# Design review: a minibinder against a putative nucleic acid-binding protein from Sphaerotilus

Target sequence: MVPHPRSASTTPLPAGSRTALDLDGHPPRVVLDNTVVLSALVFGGPMATRLRRAWRNGFCRPMVCRDTLLDLTRQLGQAPLTFSVAEQQQMLGEYLPYVLKVRVPLAAAPGQIEPGGLAFVKLGMAGKAHVLVTSDPALLAMQARLPFEVMAQEPFLNLLRASAIDPAPLRRATRHPP

Starting binder: SDEEVKEQALEELVDAFESVEGAENADEVMEEIVEIVRREGRKASPSTAAEIVAVGTAMLQAIAIQKAQ

Predicted structure:
């Protein structure tokens, strides 16, 4: 489901404007490309924290399939990152409880991930994603041809806030002054 | 080879994890993951076995969290 044409004009957007997801109160189903997932698990900066909080608290529903999850586990164990066993277990433990598992038909060759990020597009199609989150310019350029939004991590986090997925307004209403 | 054992184990673990549909089959899948870890870990070097255990343990924990919700 794509709420707006992806080839729409470059008109500047106010926060919470026409790119806001129309989800009727449901968290968006998202494909996070594996670089986005790894960056969120490795870095402690504000964007990484916001993304981890978003999936942990159910503000978005990240999707995985066989090939994307297998690729993620391979990258955690490969040079140059070479994370320790404890780090690999901790990182997967911060992510896997919150994923939706989607069955995607087998790739052209068993055990291979498709090059150029096509695996993430196929996952988004099969899982009826609302958003594919990626920094890959080739995937970003495909936005007009896909039935879902394609955007980088910060625009995505801003879109979540604009779509009123975060219950912060209710929490603010119950806060007491100092 | 050790790399082949690791790859086979990761594929089996991911297939098992993907097969969890809800609380109704969670216990069965968790038992399957334990068996994959045991079987493939015995074939592997100590360092590869530790990696297989780490991935399997994270999946067991994720399934247990999902089941409790």
């Amino acid at each position: 489901m794509v709420p707006h044409p992806r080839s729409a004009s470059t008109t500047p957007l106010p926060a919470g404007s026409r790119t806001a997801l129309d989800l009727d109160g449901h968290p968006p189903r998202v494909v996070l490309d594996n670089t986005v997932v790894l960056s969120a698990l490795v870095f402690g900066g504000p964007m990484a924290t916001r993304l981890r909080r978003a999936w942990r608290n159910g503000f978005c529903r990240p999707m995985v399939c066989r090939d994307t999850l297998l690729d993620l586990t391979r990258q955690l164990g490969q040079a140059p990152l070479t994370f320790s066993v404890a780090e690999q277990q901790q990182m997967l433990g911060e992510y896997l409880p919150y994923v939706l598992k989607v069955r995607v038909p087998l790739a052209a060759a068993p055990g291979q991930i498709e090059p150029g990020g096509l695996a993430f597009v196929k996952l988004g199609m099969a899982g009826k994603a609302h958003v594919l989150v990626t920094s890959d310019p080739a995937l970003l350029a495909m936005q007009a041809r896909l039935p879902f939004e394609v955007m980088a991590q910060e625009p995505f986090l801003n879109l979540l806030r604009a779509s009123a997925i975060d219950p912060a307004p209710l929490r603010r209403a119950t806060r007491h002054p100092p | 080879s050790d790399e082949e054992v690791k790859e086979q184990a990761l594929e089996e673990l991911v297939d098992a994890f993907e097969s969890v549909e809800g609380a109704e089959n969670a216990d069965e899948v968790m038992e399957e993951i334990v068996e994959i870890v045991r079987r493939e870990g015995r074939k592997a070097s100590p360092s590869t076995a530790a990696e297989i255990v780490a991935v399997g343990t994270a999946m067991l924990q994720a399934i247990a969290i999902q089941k409790a919700q």

All structures, and all judgments of whether a mutation strengthened, weakened or preserved binding, were computed rather than measured.

## The middle of binder helix 3

Round 1 introduced V53A, which was predicted to make the binder much better. Neither valine nor alanine kept a steady contact with the target, so contacts did not explain the gain. Alanine favors helices more than valine does and may have stabilized helix 3. V53A entered the baseline.

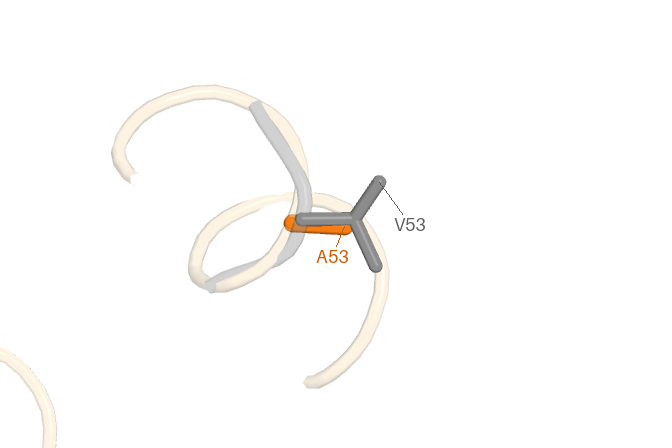
V53A, with no target residue near enough to draw; close-ups show the old side chain in gray, the new in orange and target residues in blue. Here and below, any dashes link polar atoms that lie close in one sampled model; the text follows the consensus of the predictions, so the two can differ.

For the E51D variant in round 2, predicted binding deteriorated sharply. Glutamate had only grazed target V85 and Q88, while the shorter aspartate formed a hydrogen bond with Q88. Farther along the helix, however, binder Q66 lost its hydrogen bond to the backbone of target L96. The local gain may have come at the cost of shifting the helix, and E51 stayed.

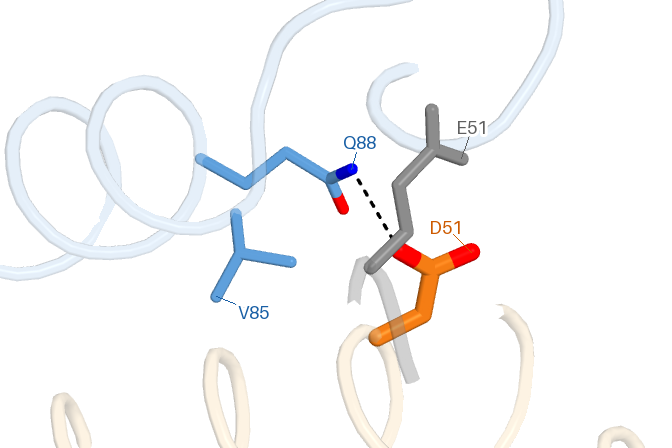
E51D with target V85 and Q88.

Variant M59F, in round 3, behaved in the model much like the baseline. Methionine had brushed target L69 and L96, and the aromatic ring settled against both. Meanwhile, binder A50 lost contact with target V85, and binder A54 with target Q89. Gains and losses plausibly cancelled, and the mutation was not kept.

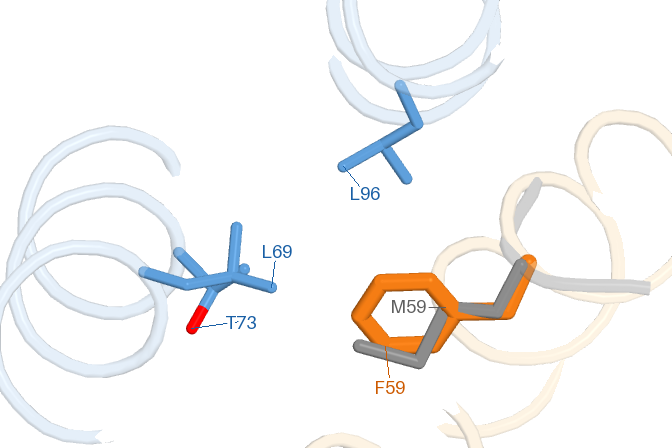
M59F with target L69, T73 and L96.

## The target surfaces around L70 and P97

Round 4 tested V14F on helix 1, and the computed verdict was a severely impaired binder. Valine had nestled against target R66, L69 and L70. Phenylalanine kept the leucines but traded R66 for target T73, while binder E11 came to rest against R66. The ring was probably too bulky for a site that suited a compact hydrophobic group, and V14 remained.

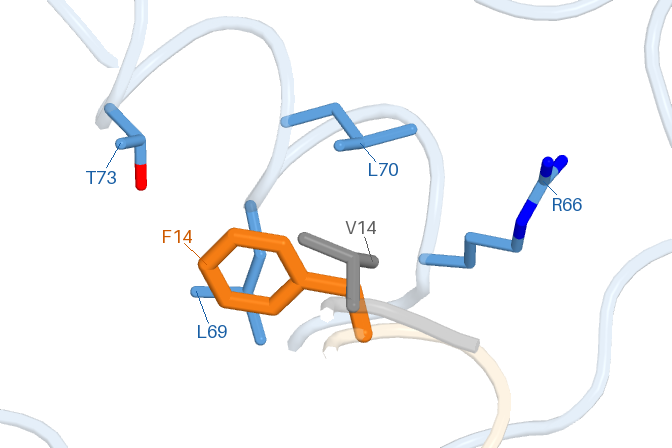
V14F with target R66, L69, L70 and T73.

With Q66V in round 5, predicted binding suffered greatly. Near the end of helix 3, binder Q66 had lain against target P97 and made hydrogen bonds to target K101 and the backbone of L96, P97 and V99. Valine, whose side chain cannot make such bonds, held no lasting contact, and binder F17 also lost target V99. Removing this polar network was the likely cause, and glutamine was retained.

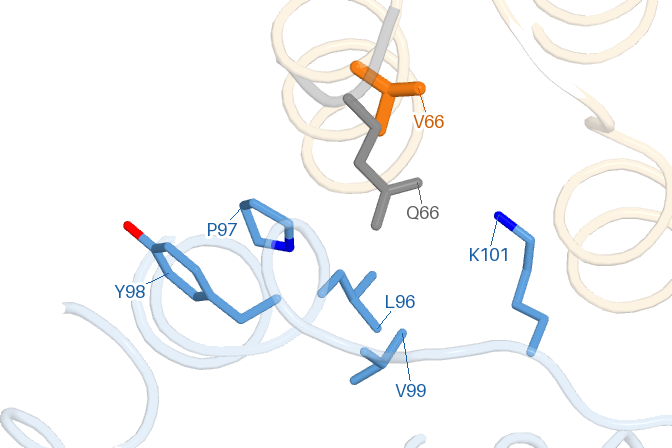
Q66V with target L96, P97, Y98, V99 and K101.

Round 6 tried E11Y, and modelled binding held roughly steady. Glutamate had rested on target L70, whereas tyrosine hydrogen-bonded to target R66 and lay against both R66 and P110. The new contacts seemed worth about as much as the old, and the baseline kept E11.

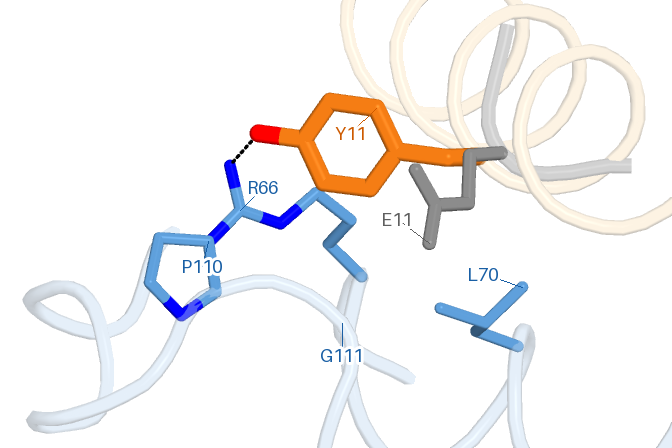
E11Y with target R66, L70, P110 and G111.

## The alanine face of binder helix 3

Given A62R in round 7, the binder was expected to bind far worse. Alanine had sat against target L96 and P97, but the arginine variant could not be placed reliably, leaving no new contacts to interpret. A long, charged side chain presumably fitted poorly against this close hydrophobic patch. The mutation was dropped.

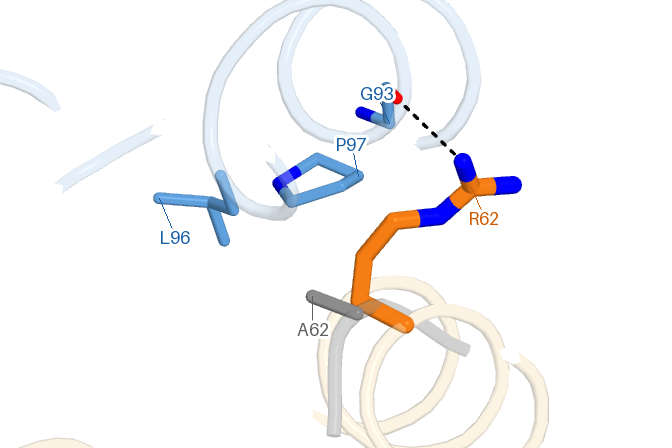
A62R with target G93, L96 and P97.

For A54I in round 8, computed binding fell steeply. Alanine had fitted against target V85 and Q89, and the model found no dependable arrangement with isoleucine. The branched side chain may have crowded a spot where binder and target helices approached closely. A54 stayed.

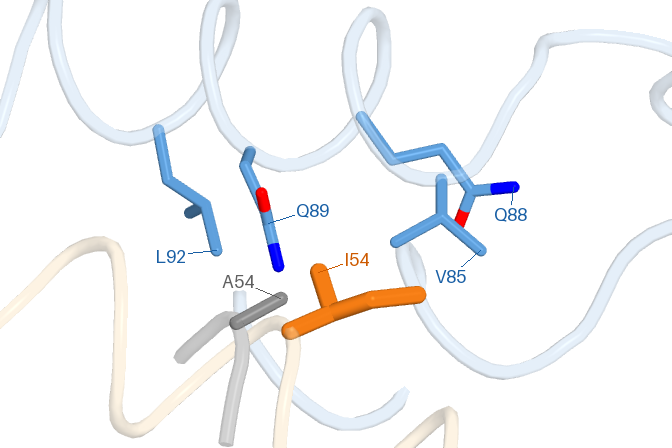
A54I with target V85, Q88, Q89 and L92.

## The start of binder helix 1

Variant E7D, in round 9, behaved as an improved binder in the prediction. Both acids formed a salt bridge with target R74, but with aspartate in place, binder E11 also paired with R74. The shorter side chain may have positioned the arginine where the neighboring acids could share it. E7D joined V53A in the baseline.

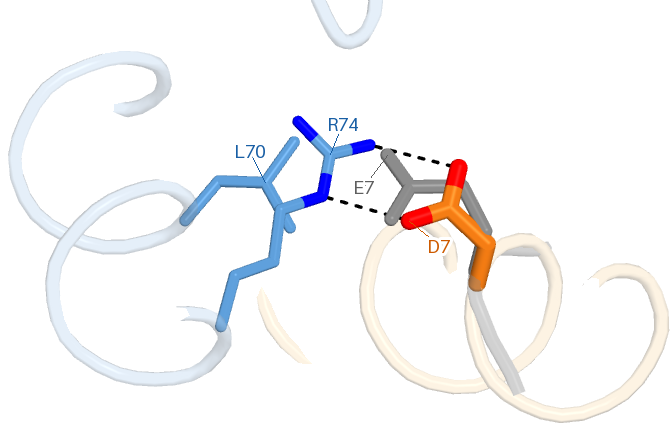
E7D with target L70 and R74.

The predicted verdict on L10H, in round 10, was a much weaker binder. Leucine had pressed against target T73 and R74, while histidine only skimmed these and L70. Binder D15 also lost its close contact with target R66, and hydrogen bonds disappeared between the binder F17 backbone and target K101, and between binder E18 and the target R66 backbone. The flat, more polar ring may have unseated helix 1, and leucine was kept.

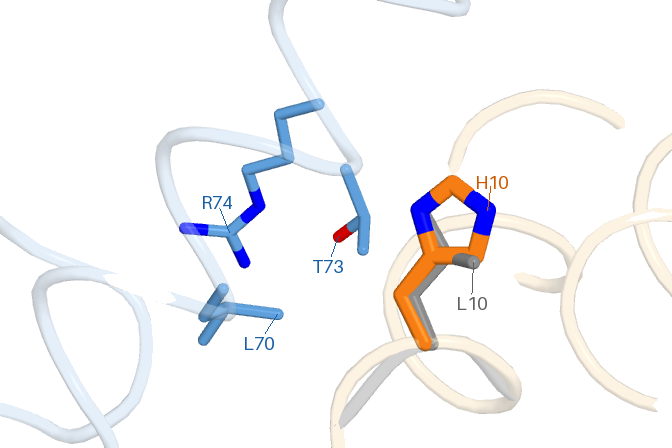
L10H with target L70, T73 and R74.

As for K6T in round 11, modelled binding suffered heavily. Lysine had made only glancing contact with target G77, and threonine made none that lasted. The backbones of binder F17 and V20 lost hydrogen bonds to target K101, as did binder E18 to the target R66 backbone. The local change hardly explained so large a drop, though threonine's weaker preference for helices could have disturbed helix 1. K6 remained.

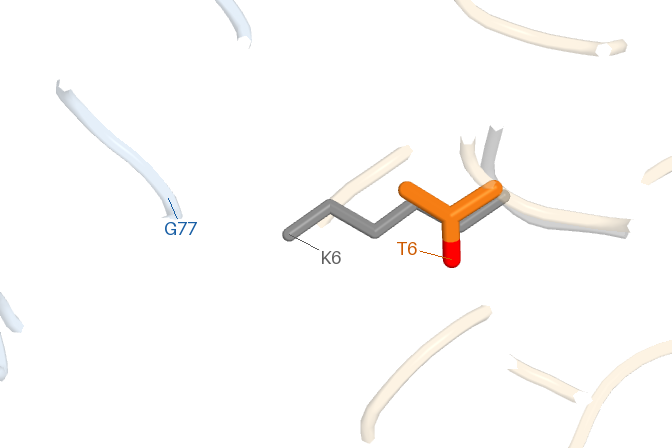
K6T with target G77.

## Binder helix 3 opposite target L96 and V85

Round 12 tried M59L, and binding dropped, according to the model. Leucine engaged target L96 more fully than methionine had, but binder F17 lost that same residue, and binder L10 lost target R74. As with M59F, closer contact here came with losses elsewhere, which this time apparently outweighed it. Methionine stayed.

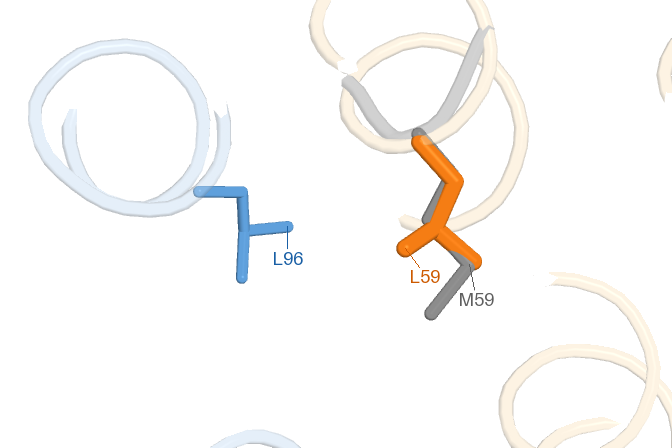
M59L with target L96.

Given A54S in round 13, the binder was predicted to bind less well. Serine kept alanine's contacts with target V85 and Q89, so these offered no explanation. Burying a hydroxyl without a hydrogen-bond partner may have been costly. Together with A54I, this suggested a need for something both small and nonpolar, and alanine was retained.

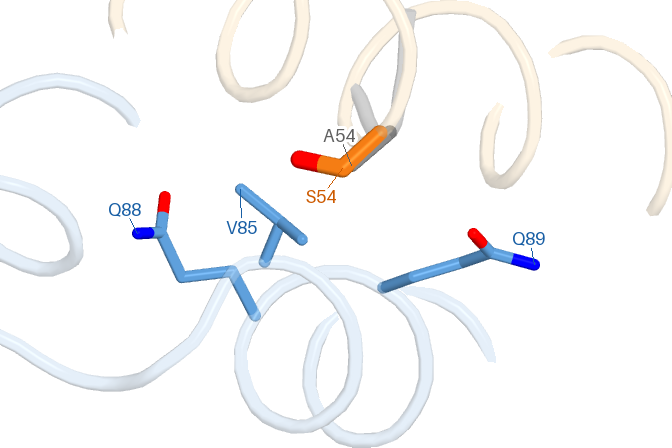
A54S with target V85, Q88 and Q89.

## Binder helix 1 opposite target R66 and K101

For the E18M variant in round 14, predicted binding improved greatly. Glutamate had lain against target C65 and R66 and hydrogen-bonded to the R66 backbone. Methionine gave up that bond, kept the other contacts and extended them to target V64 and K101. A flexible, uncharged side chain probably covered this surface better and cost less to remove from water. E18M was carried forward with V53A and E7D.

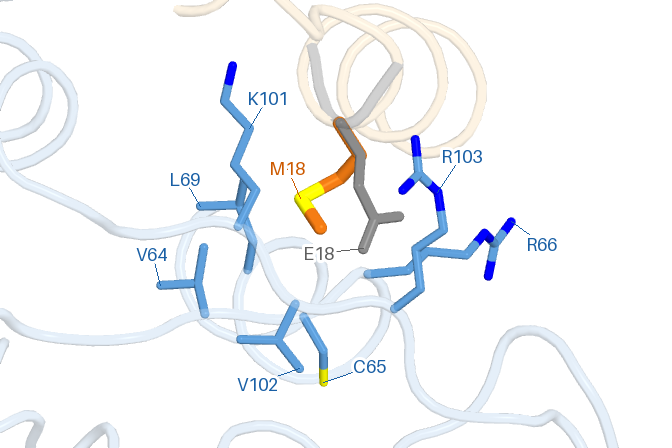
E18M with target V64, C65, R66, L69, K101, V102 and R103.

Variant F17Y, in round 15, was computed to be about equivalent to the baseline. Tyrosine preserved the contacts with target L69, L96 and K101, including the hydrogen bond from its own backbone to K101. It gained a hydrogen bond to the target L96 backbone but lost contact with V99. Binder M18 also lost target V64, and binder E51 its hydrogen bond to target Q88. The exchange appeared even, and F17 stayed.

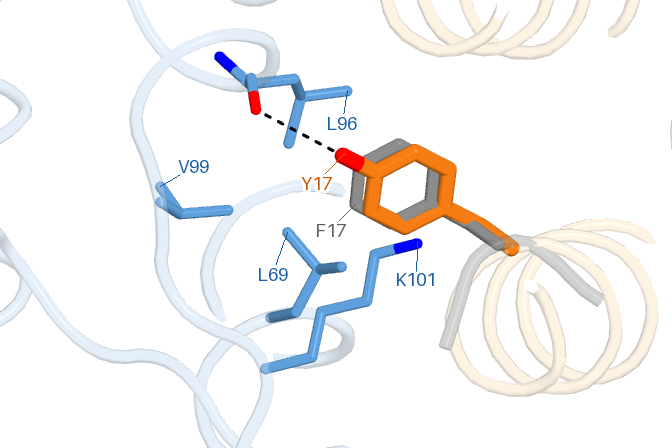
F17Y with target L69, L96, V99 and K101.

Round 16 tested V14R, and the modelled verdict was a strongly impaired binder. Arginine retained valine's contacts with target R66, L69 and L70 and hydrogen-bonded to the R66 backbone, but it placed a positive charge beside that arginine. Binder E11 lost its salt bridge to target R66, binder D15 its close contact there, and binder M18 traded target V64 for L69. Bulk probably hurt, as with V14F, with repulsion adding to the cost. Valine was kept.

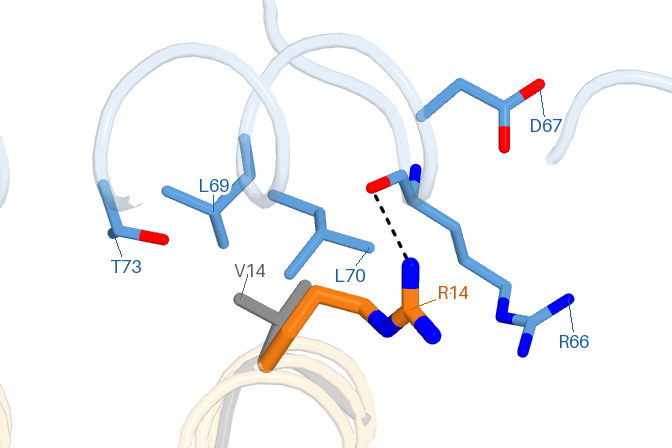
V14R with target R66, D67, L69, L70 and T73.

## The whole interface

The best design combined V53A, E7D and E18M. It was predicted to bind far better than the starting binder, with a confidently modelled interface.

Final binder: SDEEVKDQALEELVDAFMSVEGAENADEVMEEIVEIVRREGRKASPSTAAEIAAVGTAMLQAIAIQKAQ

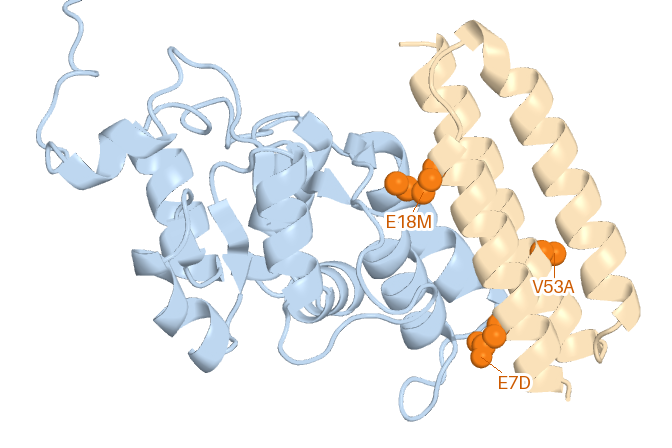
The final complex, with the target in pale blue, the binder in pale orange and the side chains changed by V53A, E7D and E18M as orange spheres.

On binder helix 1, the predictions favored a hydrophobic stripe: L10 against target T73 and R74, compact V14 against R66, L69 and L70, an aromatic ring at 17 between L69 and L96, and flexible M18 reaching V64 and K101. The binder's acidic D7, E11 and D15 lined this stripe and paired with the target's arginines at 66 and 74, although tyrosine was tolerated at 11 before E7D arrived. Binder K6, hydrogen-bonded to the target G77 backbone in the final model, was strongly preferred over threonine.

On binder helix 3, they favored small nonpolar residues at 54 and 62, within a face running from A50 through V55, T57 and A58 to I65 that met target V85, Q89, L92, L96 and P97. Binder Q66 supplied an amide to bond with the target backbone, and alanine was preferred to valine at 53 despite making no steady contact.

The predictions argued against bulk at binder positions 14, 54 and 62, positive charge beside target R66, polar replacements at 10 and 54, shortening E51, and removing the amide of Q66. Added contacts, as at binder positions 51 and 59, brought no predicted benefit when the rest of the interface loosened in exchange.